Side-chain swaps in a minibinder for a cyanobacterial SET domain protein

The target is a SET domain-containing protein from Cyanophyceae.

Target sequence: MTNQPNYPQQTGDLSFSDIDHLIDNAPNCGPGTSQIHGYGLIAVTTIEKGNVIIDFSDRKLYVEKRFSELEQWRLKSGKYTGISEEKCVISEKFTKYSLLNHSRQPNAITDFEARKVIALRDILPGEEVTVDYRLEPVSSQAKSYIQHFI

Starting binder sequence: MKKPTEEVLRMFLKVLILLTRIQSLLNSNLEEGDEGFKYFVKKMDDLYDLAFEAYKSGDGADELKEVYKELEEVFEEAKKVVKERKAAQ

All structures and effects here are computed, not measured, and come from comparing predicted interfaces.

Trial 1. What happens with L19→I and Q23→D in the binder's first helix?

Result: Predicted affinity falls sharply, and the starting design remains the running best. Isoleucine rests against target W73 as leucine did. Aspartate gains a salt bridge to target R74, but loses glutamine's hydrogen bond to W73 and puts a negative charge beside target E71, which may outweigh the gain.

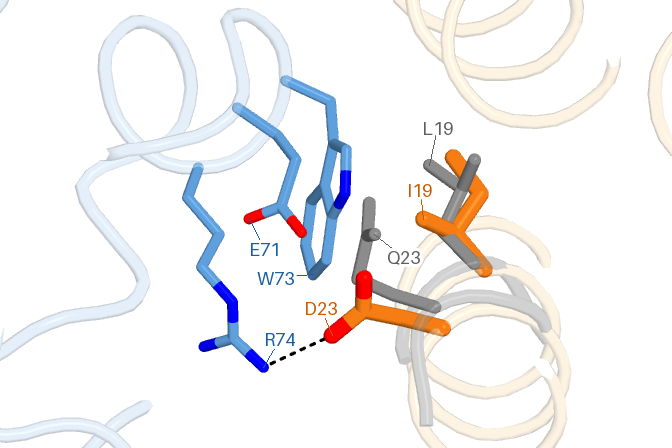
Q23→D and L19→I near target E71, W73 and R74, with old side chains gray, new ones orange and target residues blue. Here and below, any dashes link polar atoms that lie close in one sampled model; the text follows the consensus of the predictions, so the two can differ.

Trial 2. How does the binder fare with E6→K in the first helix and Y48→E in the second?

Result: It is far less likely to bind, by the model, and both swaps are dropped. E6 only grazed the target, whereas Y48 lay against target W73, K76 and S77. The variant cannot be placed reliably, so blaming the lost aromatic ring is an inference.

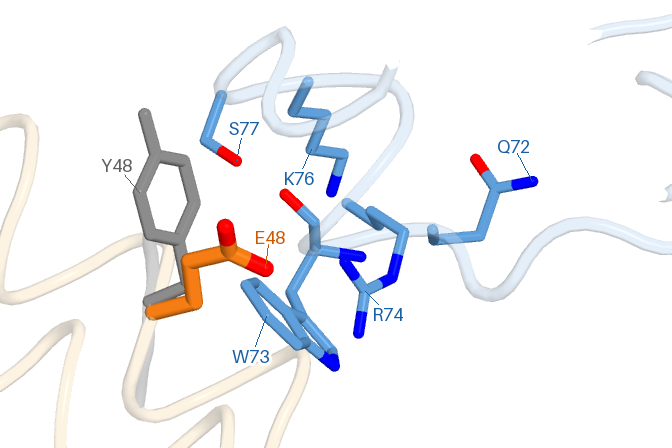
Y48→E overlaid on the earlier pose, near target W73, K76 and S77.

Trial 3. What about E6→F and L9→A, both in the first helix?

Result: Predicted affinity rises, and this becomes the running best. Phenylalanine, like glutamate, only brushes the target. Alanine keeps the contact with target G38 and adds Y39, while binder L13 now reaches target L99. A smaller side chain may let the helix settle closer, though neither swap is tested alone.

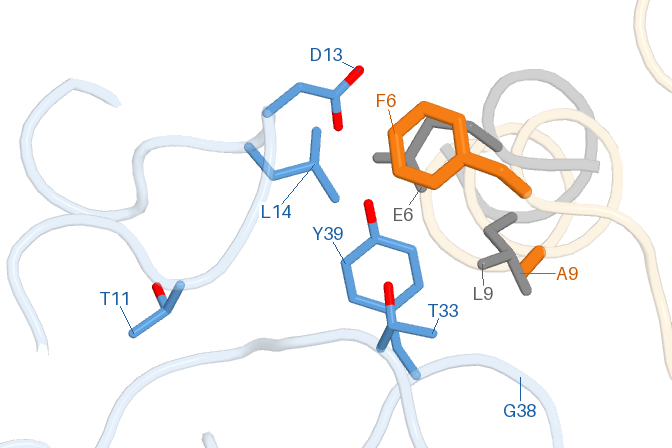
E6→F and L9→A near target D13, T33, G38 and Y39.

Trial 4. What comes of F6→N together with M44→W and Y48→S in the second helix?

Result: The variant is expected to be a much weaker binder and is set aside. No dependable complex emerges. M44 and Y48 both touched target W73, so tryptophan may crowd that spot while serine leaves a gap. F6 had little contact to lose.

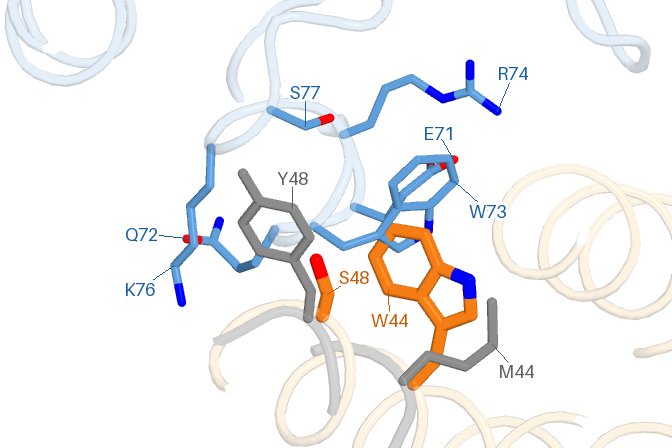
Y48→S and M44→W overlaid on the earlier pose, near target W73, K76 and S77.

Trial 5. How do F6→Q, R10→D and T20→F, along the first helix, affect the binder?

Result: It is expected to be a stronger binder, and all three swaps enter the running best. Threonine touched only target K93, but phenylalanine lies among target W73, K79, E92, K93 and F94, where aromatic rings and long side-chain stems suit a broad nonpolar group. Position 10 gives up a salt bridge to target D13 and now rests against target L14 and Y39. Both Q6 and D10 hydrogen-bond to Y39, so the gain may be shared.

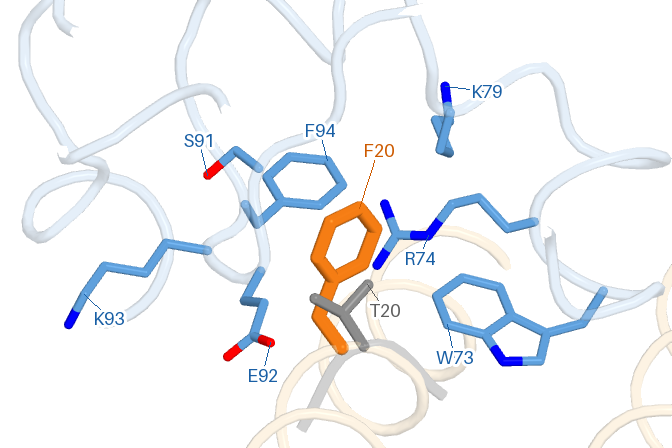
T20→F among target W73, K79, E92, K93 and F94.

Trial 6. What do L13→Q in the first helix and V41→T and Y48→P in the second do?

Result: Predicted affinity falls steeply, so the trial 5 design stays. Glutamine keeps target Y39 but loses F94, and position 41 loses a faint contact with target E71. Proline holds target W73 without reaching K76 or S77, and it may also distort the helix.

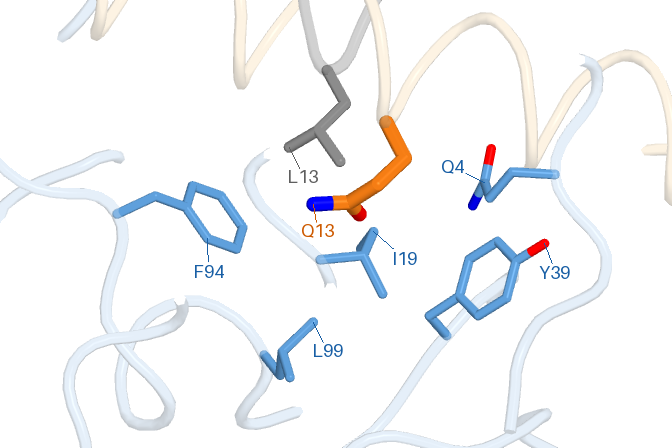
L13→Q near target I19, Y39, F94 and L99.

Trial 7. What is the effect of F20→D, D45→N and A88→Q, one in each helix?

Result: Binding is far less likely, by the model, and the swaps are discarded. Asparagine preserves the hydrogen bonds to the backbone of target Q72 and W73, and position 88 makes no lasting contact either way. That points toward position 20, where new salt bridges to target R74 and K79 apparently cannot replace the ring's contacts with W73 and F94.

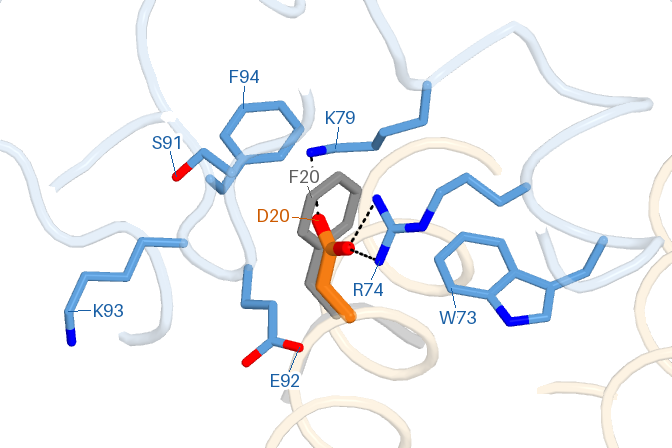
F20→D near target W73, R74, K79 and F94.

Trial 8. How does the design respond to A9→P and F20→Q, with K56→L in the second helix?

Result: A much weaker binder is expected, and the running best is unchanged. Glutamine hydrogen-bonds to the backbone of target S91, E92 and K93, but leaves W73 and F94. Proline loses target Y39 and may strain the helix, and position 56 no longer grazes target H148. Binder M1 and P4 also come away from target H37.

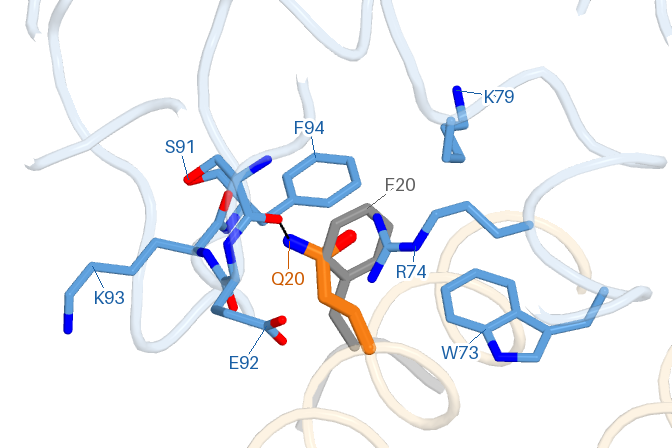
F20→Q near target W73, S91, E92, K93 and F94.

Trial 9. What happens when F20→I is paired with D45→N?

Result: Predicted affinity falls a long way, and the pair is dropped. The model cannot settle on a bound arrangement. Isoleucine is nonpolar, but its short, branched shape may not span the space between target W73 and F94. Asparagine kept its backbone bonds in trial 7, though a cost from the lost charge remains possible.

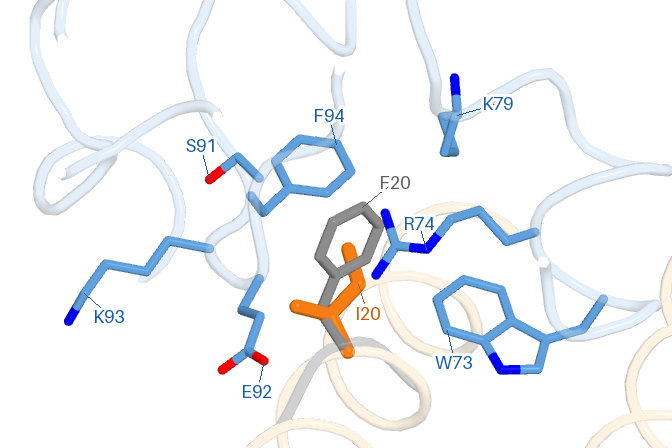
F20→I overlaid on the earlier pose, near target W73, K93 and F94.

Trial 10. What about M1→Q in the binder's opening loop, with L13→Q?

Result: The variant is less likely to bind, by the model, and is not kept. Methionine's contacts with target H37 and F149 disappear, and binder P4 also leaves H37. Q13 touches both target Y39 and F94 this time, but a polar amide probably suits those rings less well than leucine does.

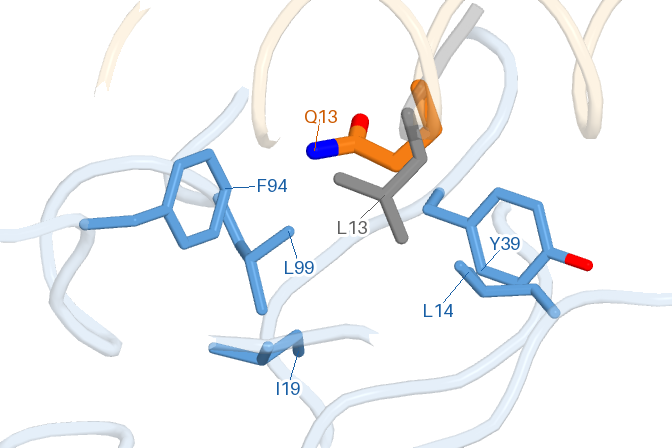
L13→Q near target L14, Y39, F94 and L99.

Trial 11. What follows from F20→A together with D49→H in the second helix?

Result: This is expected to be a far weaker binder, so the running best stands. Its placement is uncertain. Alanine removes the ring that lay between target W73 and F94, while histidine removes the negative charge that paired with target K76. Either loss could matter.

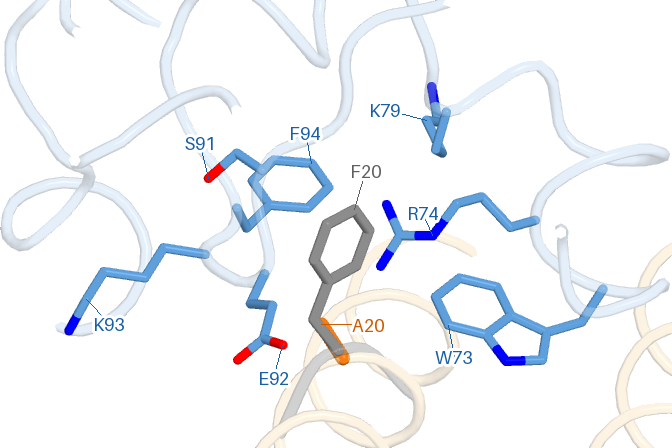
F20→A overlaid on the earlier pose, near target W73, K79 and F94.

Trial 12. How do F20→L and N27→Q in the first helix and Y55→H in the second turn out?

Result: Predicted affinity falls, and none is carried forward. Leucine retains target W73, K93 and F94 but misses K79 and E92, suggesting a partial substitute for the ring. Position 27 loses its hydrogen bond to E92, although binder S24 forms one. Histidine still touches target H37 but lacks tyrosine's hydrogen bonds to H37 and the G38 backbone.

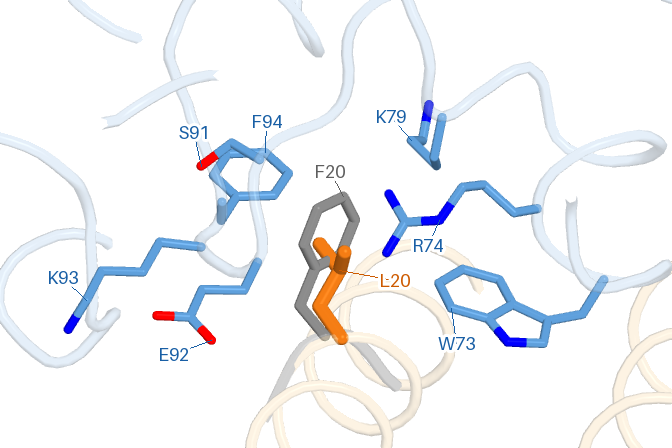
F20→L near target W73, K79, E92, K93 and F94.

Trial 13. What do L13→V, L19→A and D45→K do together?

Result: The model makes binding much less likely, and the set is rejected. With no trustworthy complex, only the old contacts offer clues. Valine and alanine shorten side chains that met target Y39, F94 and W73. Lysine cannot accept hydrogen bonds from the target backbone as aspartate can.

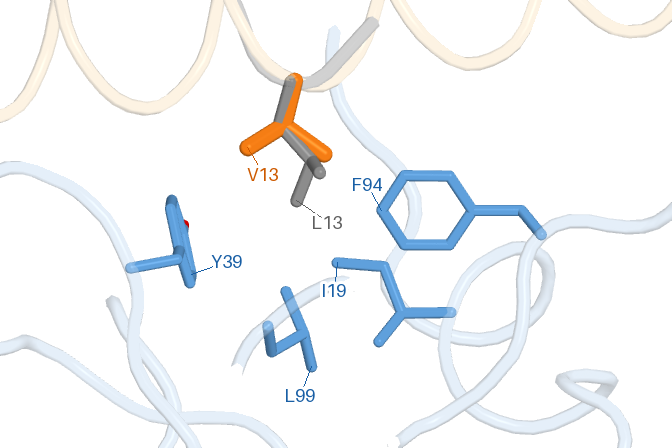
L13→V overlaid on the earlier pose, near target Y39, F94 and L99.

Trial 14. And if L13→V comes with D45→A and K56→H?

Result: A weaker binder is expected, leaving the running best in place. Valine touches target L14 and Y39 but no longer F94, consistent with its shorter reach. Alanine gives up the backbone hydrogen bonds to target Q72 and W73, and histidine loses the faint touch on target H148.

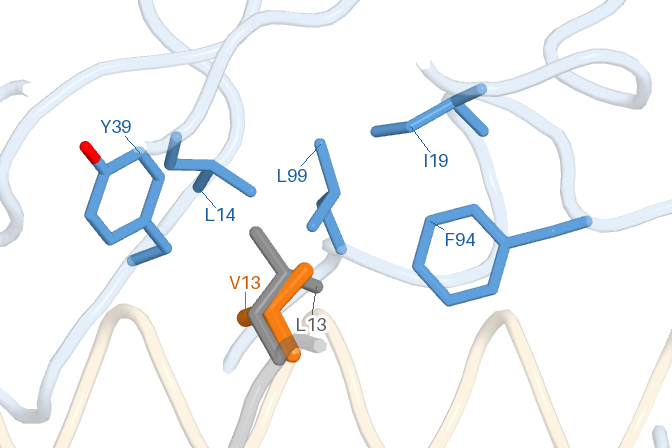
L13→V near target L14, Y39 and F94.

Trial 15. What is the effect of Q6→K, D10→T and Q23→M along the first helix?

Result: Predicted affinity goes down, and the swaps are dropped. Threonine keeps a hydrogen bond to target Y39 but loses the contact with target L14. Lysine loses glutamine's bond to Y39, and methionine lies against target E71 and W73 without hydrogen-bonding. The missing polar links are a plausible cause.

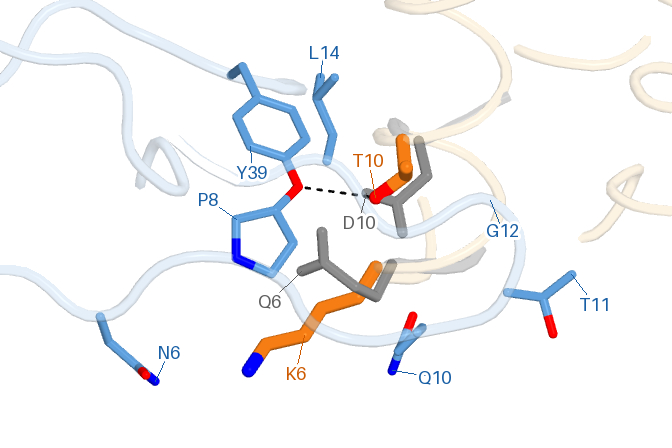
D10→T and Q6→K near target T11, L14 and Y39.

Trial 16. How does the binder do with Q6→I and K14→N in the first helix?

Result: It is far less likely to bind, by the model, and is set aside. Isoleucine cannot hydrogen-bond to target Y39, and asparagine no longer reaches target L14. The binder shifts position, also parting its D10 from target L14 and its L16 from target K79. These edge contacts may help hold the helix in place.

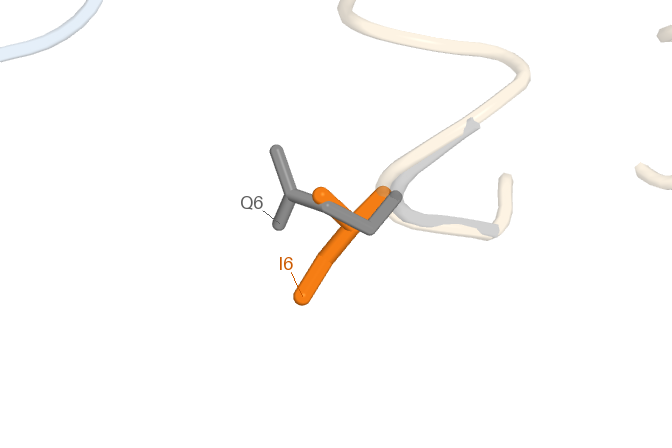
Q6→I with the old binder overlaid on the new pose, and no target residue near enough to draw.

Trial 17. What comes of D10→G, I17→M and L19→K, all in the first helix?

Result: Predicted affinity drops heavily, so the running best is retained. The model finds no convincing fit. Glycine removes the side chain bonded to target Y39 and may loosen the helix. Methionine reshapes a contact with target I19 and F94, and lysine puts a charge where leucine met target W73. Their effects cannot be separated.

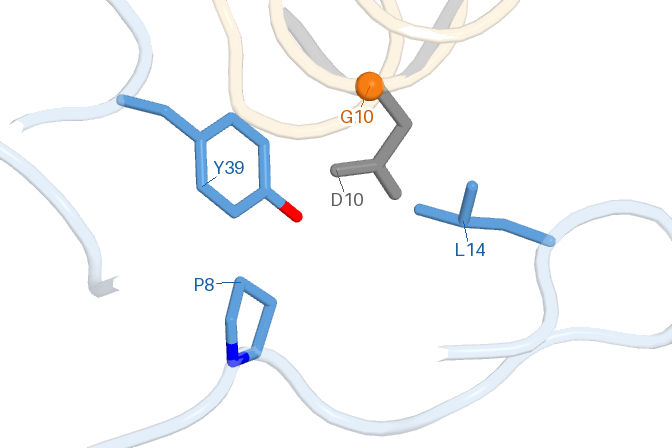
D10→G overlaid on the earlier pose, near target P8, L14 and Y39.

Trial 18. What happens with D10→N and L13→M?

Result: The variant is expected to be a weaker binder and is not adopted. Methionine keeps target Y39 and F94. Asparagine still touches Y39 but loses the hydrogen bond to it and the contact with target L14, while binder Q6 switches from Y39 to the target's G38 backbone. The loss of both bonds to Y39 may explain the decline.

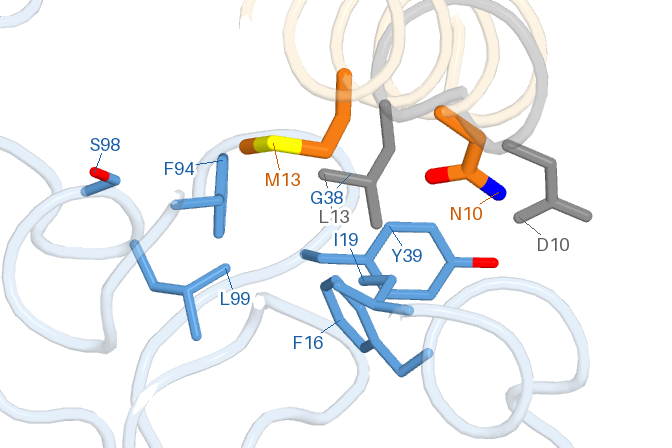
L13→M and D10→N near target G38, Y39, F94 and L99.

The best design overall comes from trial 5. It carries E6→Q, L9→A, R10→D and T20→F, has a confidently predicted interface, and is expected to bind much more strongly than the start.

Final binder sequence: MKKPTQEVADMFLKVLILLFRIQSLLNSNLEEGDEGFKYFVKKMDDLYDLAFEAYKSGDGADELKEVYKELEEVFEEAKKVVKERKAAQ

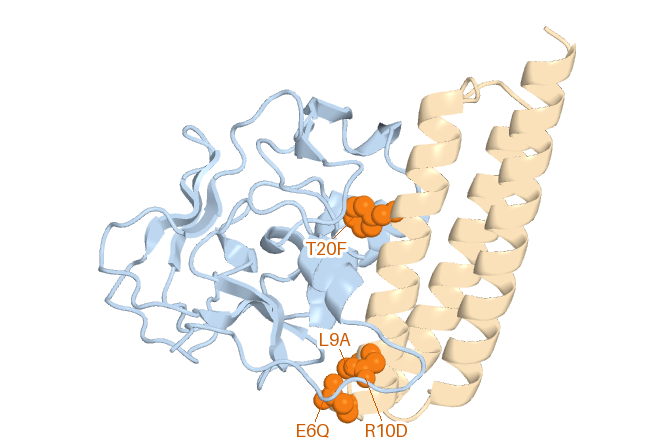
The final complex, with the target pale blue, the binder pale orange and side chains that differ from the start as orange spheres.

What does this target want from a binder? Swaps always came in groups, so each preference is an inference. The predictions favor a broad aromatic side chain at binder position 20, between target W73 and F94, with leucine at 13 and isoleucine at 17 also meeting F94. Around target W73 they favor nonpolar L19 and M44, aromatic Y48 and a hydrogen-bonding Q23. Binder D45 bonds to the neighboring target backbone, and D49 pairs with target K76.

Near target Y39, the predictions favor a small residue at binder position 9 and hydrogen-bonding glutamine and aspartate at 6 and 10. Binder M1, P4 and Y55 surround target H37, while K14 meets target L14 and N27 bonds to target E92.

The predictions argue against shrinking positions 13, 20 or 48, making 13 or 20 polar, placing an acid beside target E71, or putting proline in the contact helices. New salt bridges did not rescue variants that gave up established contacts with the target's aromatic rings.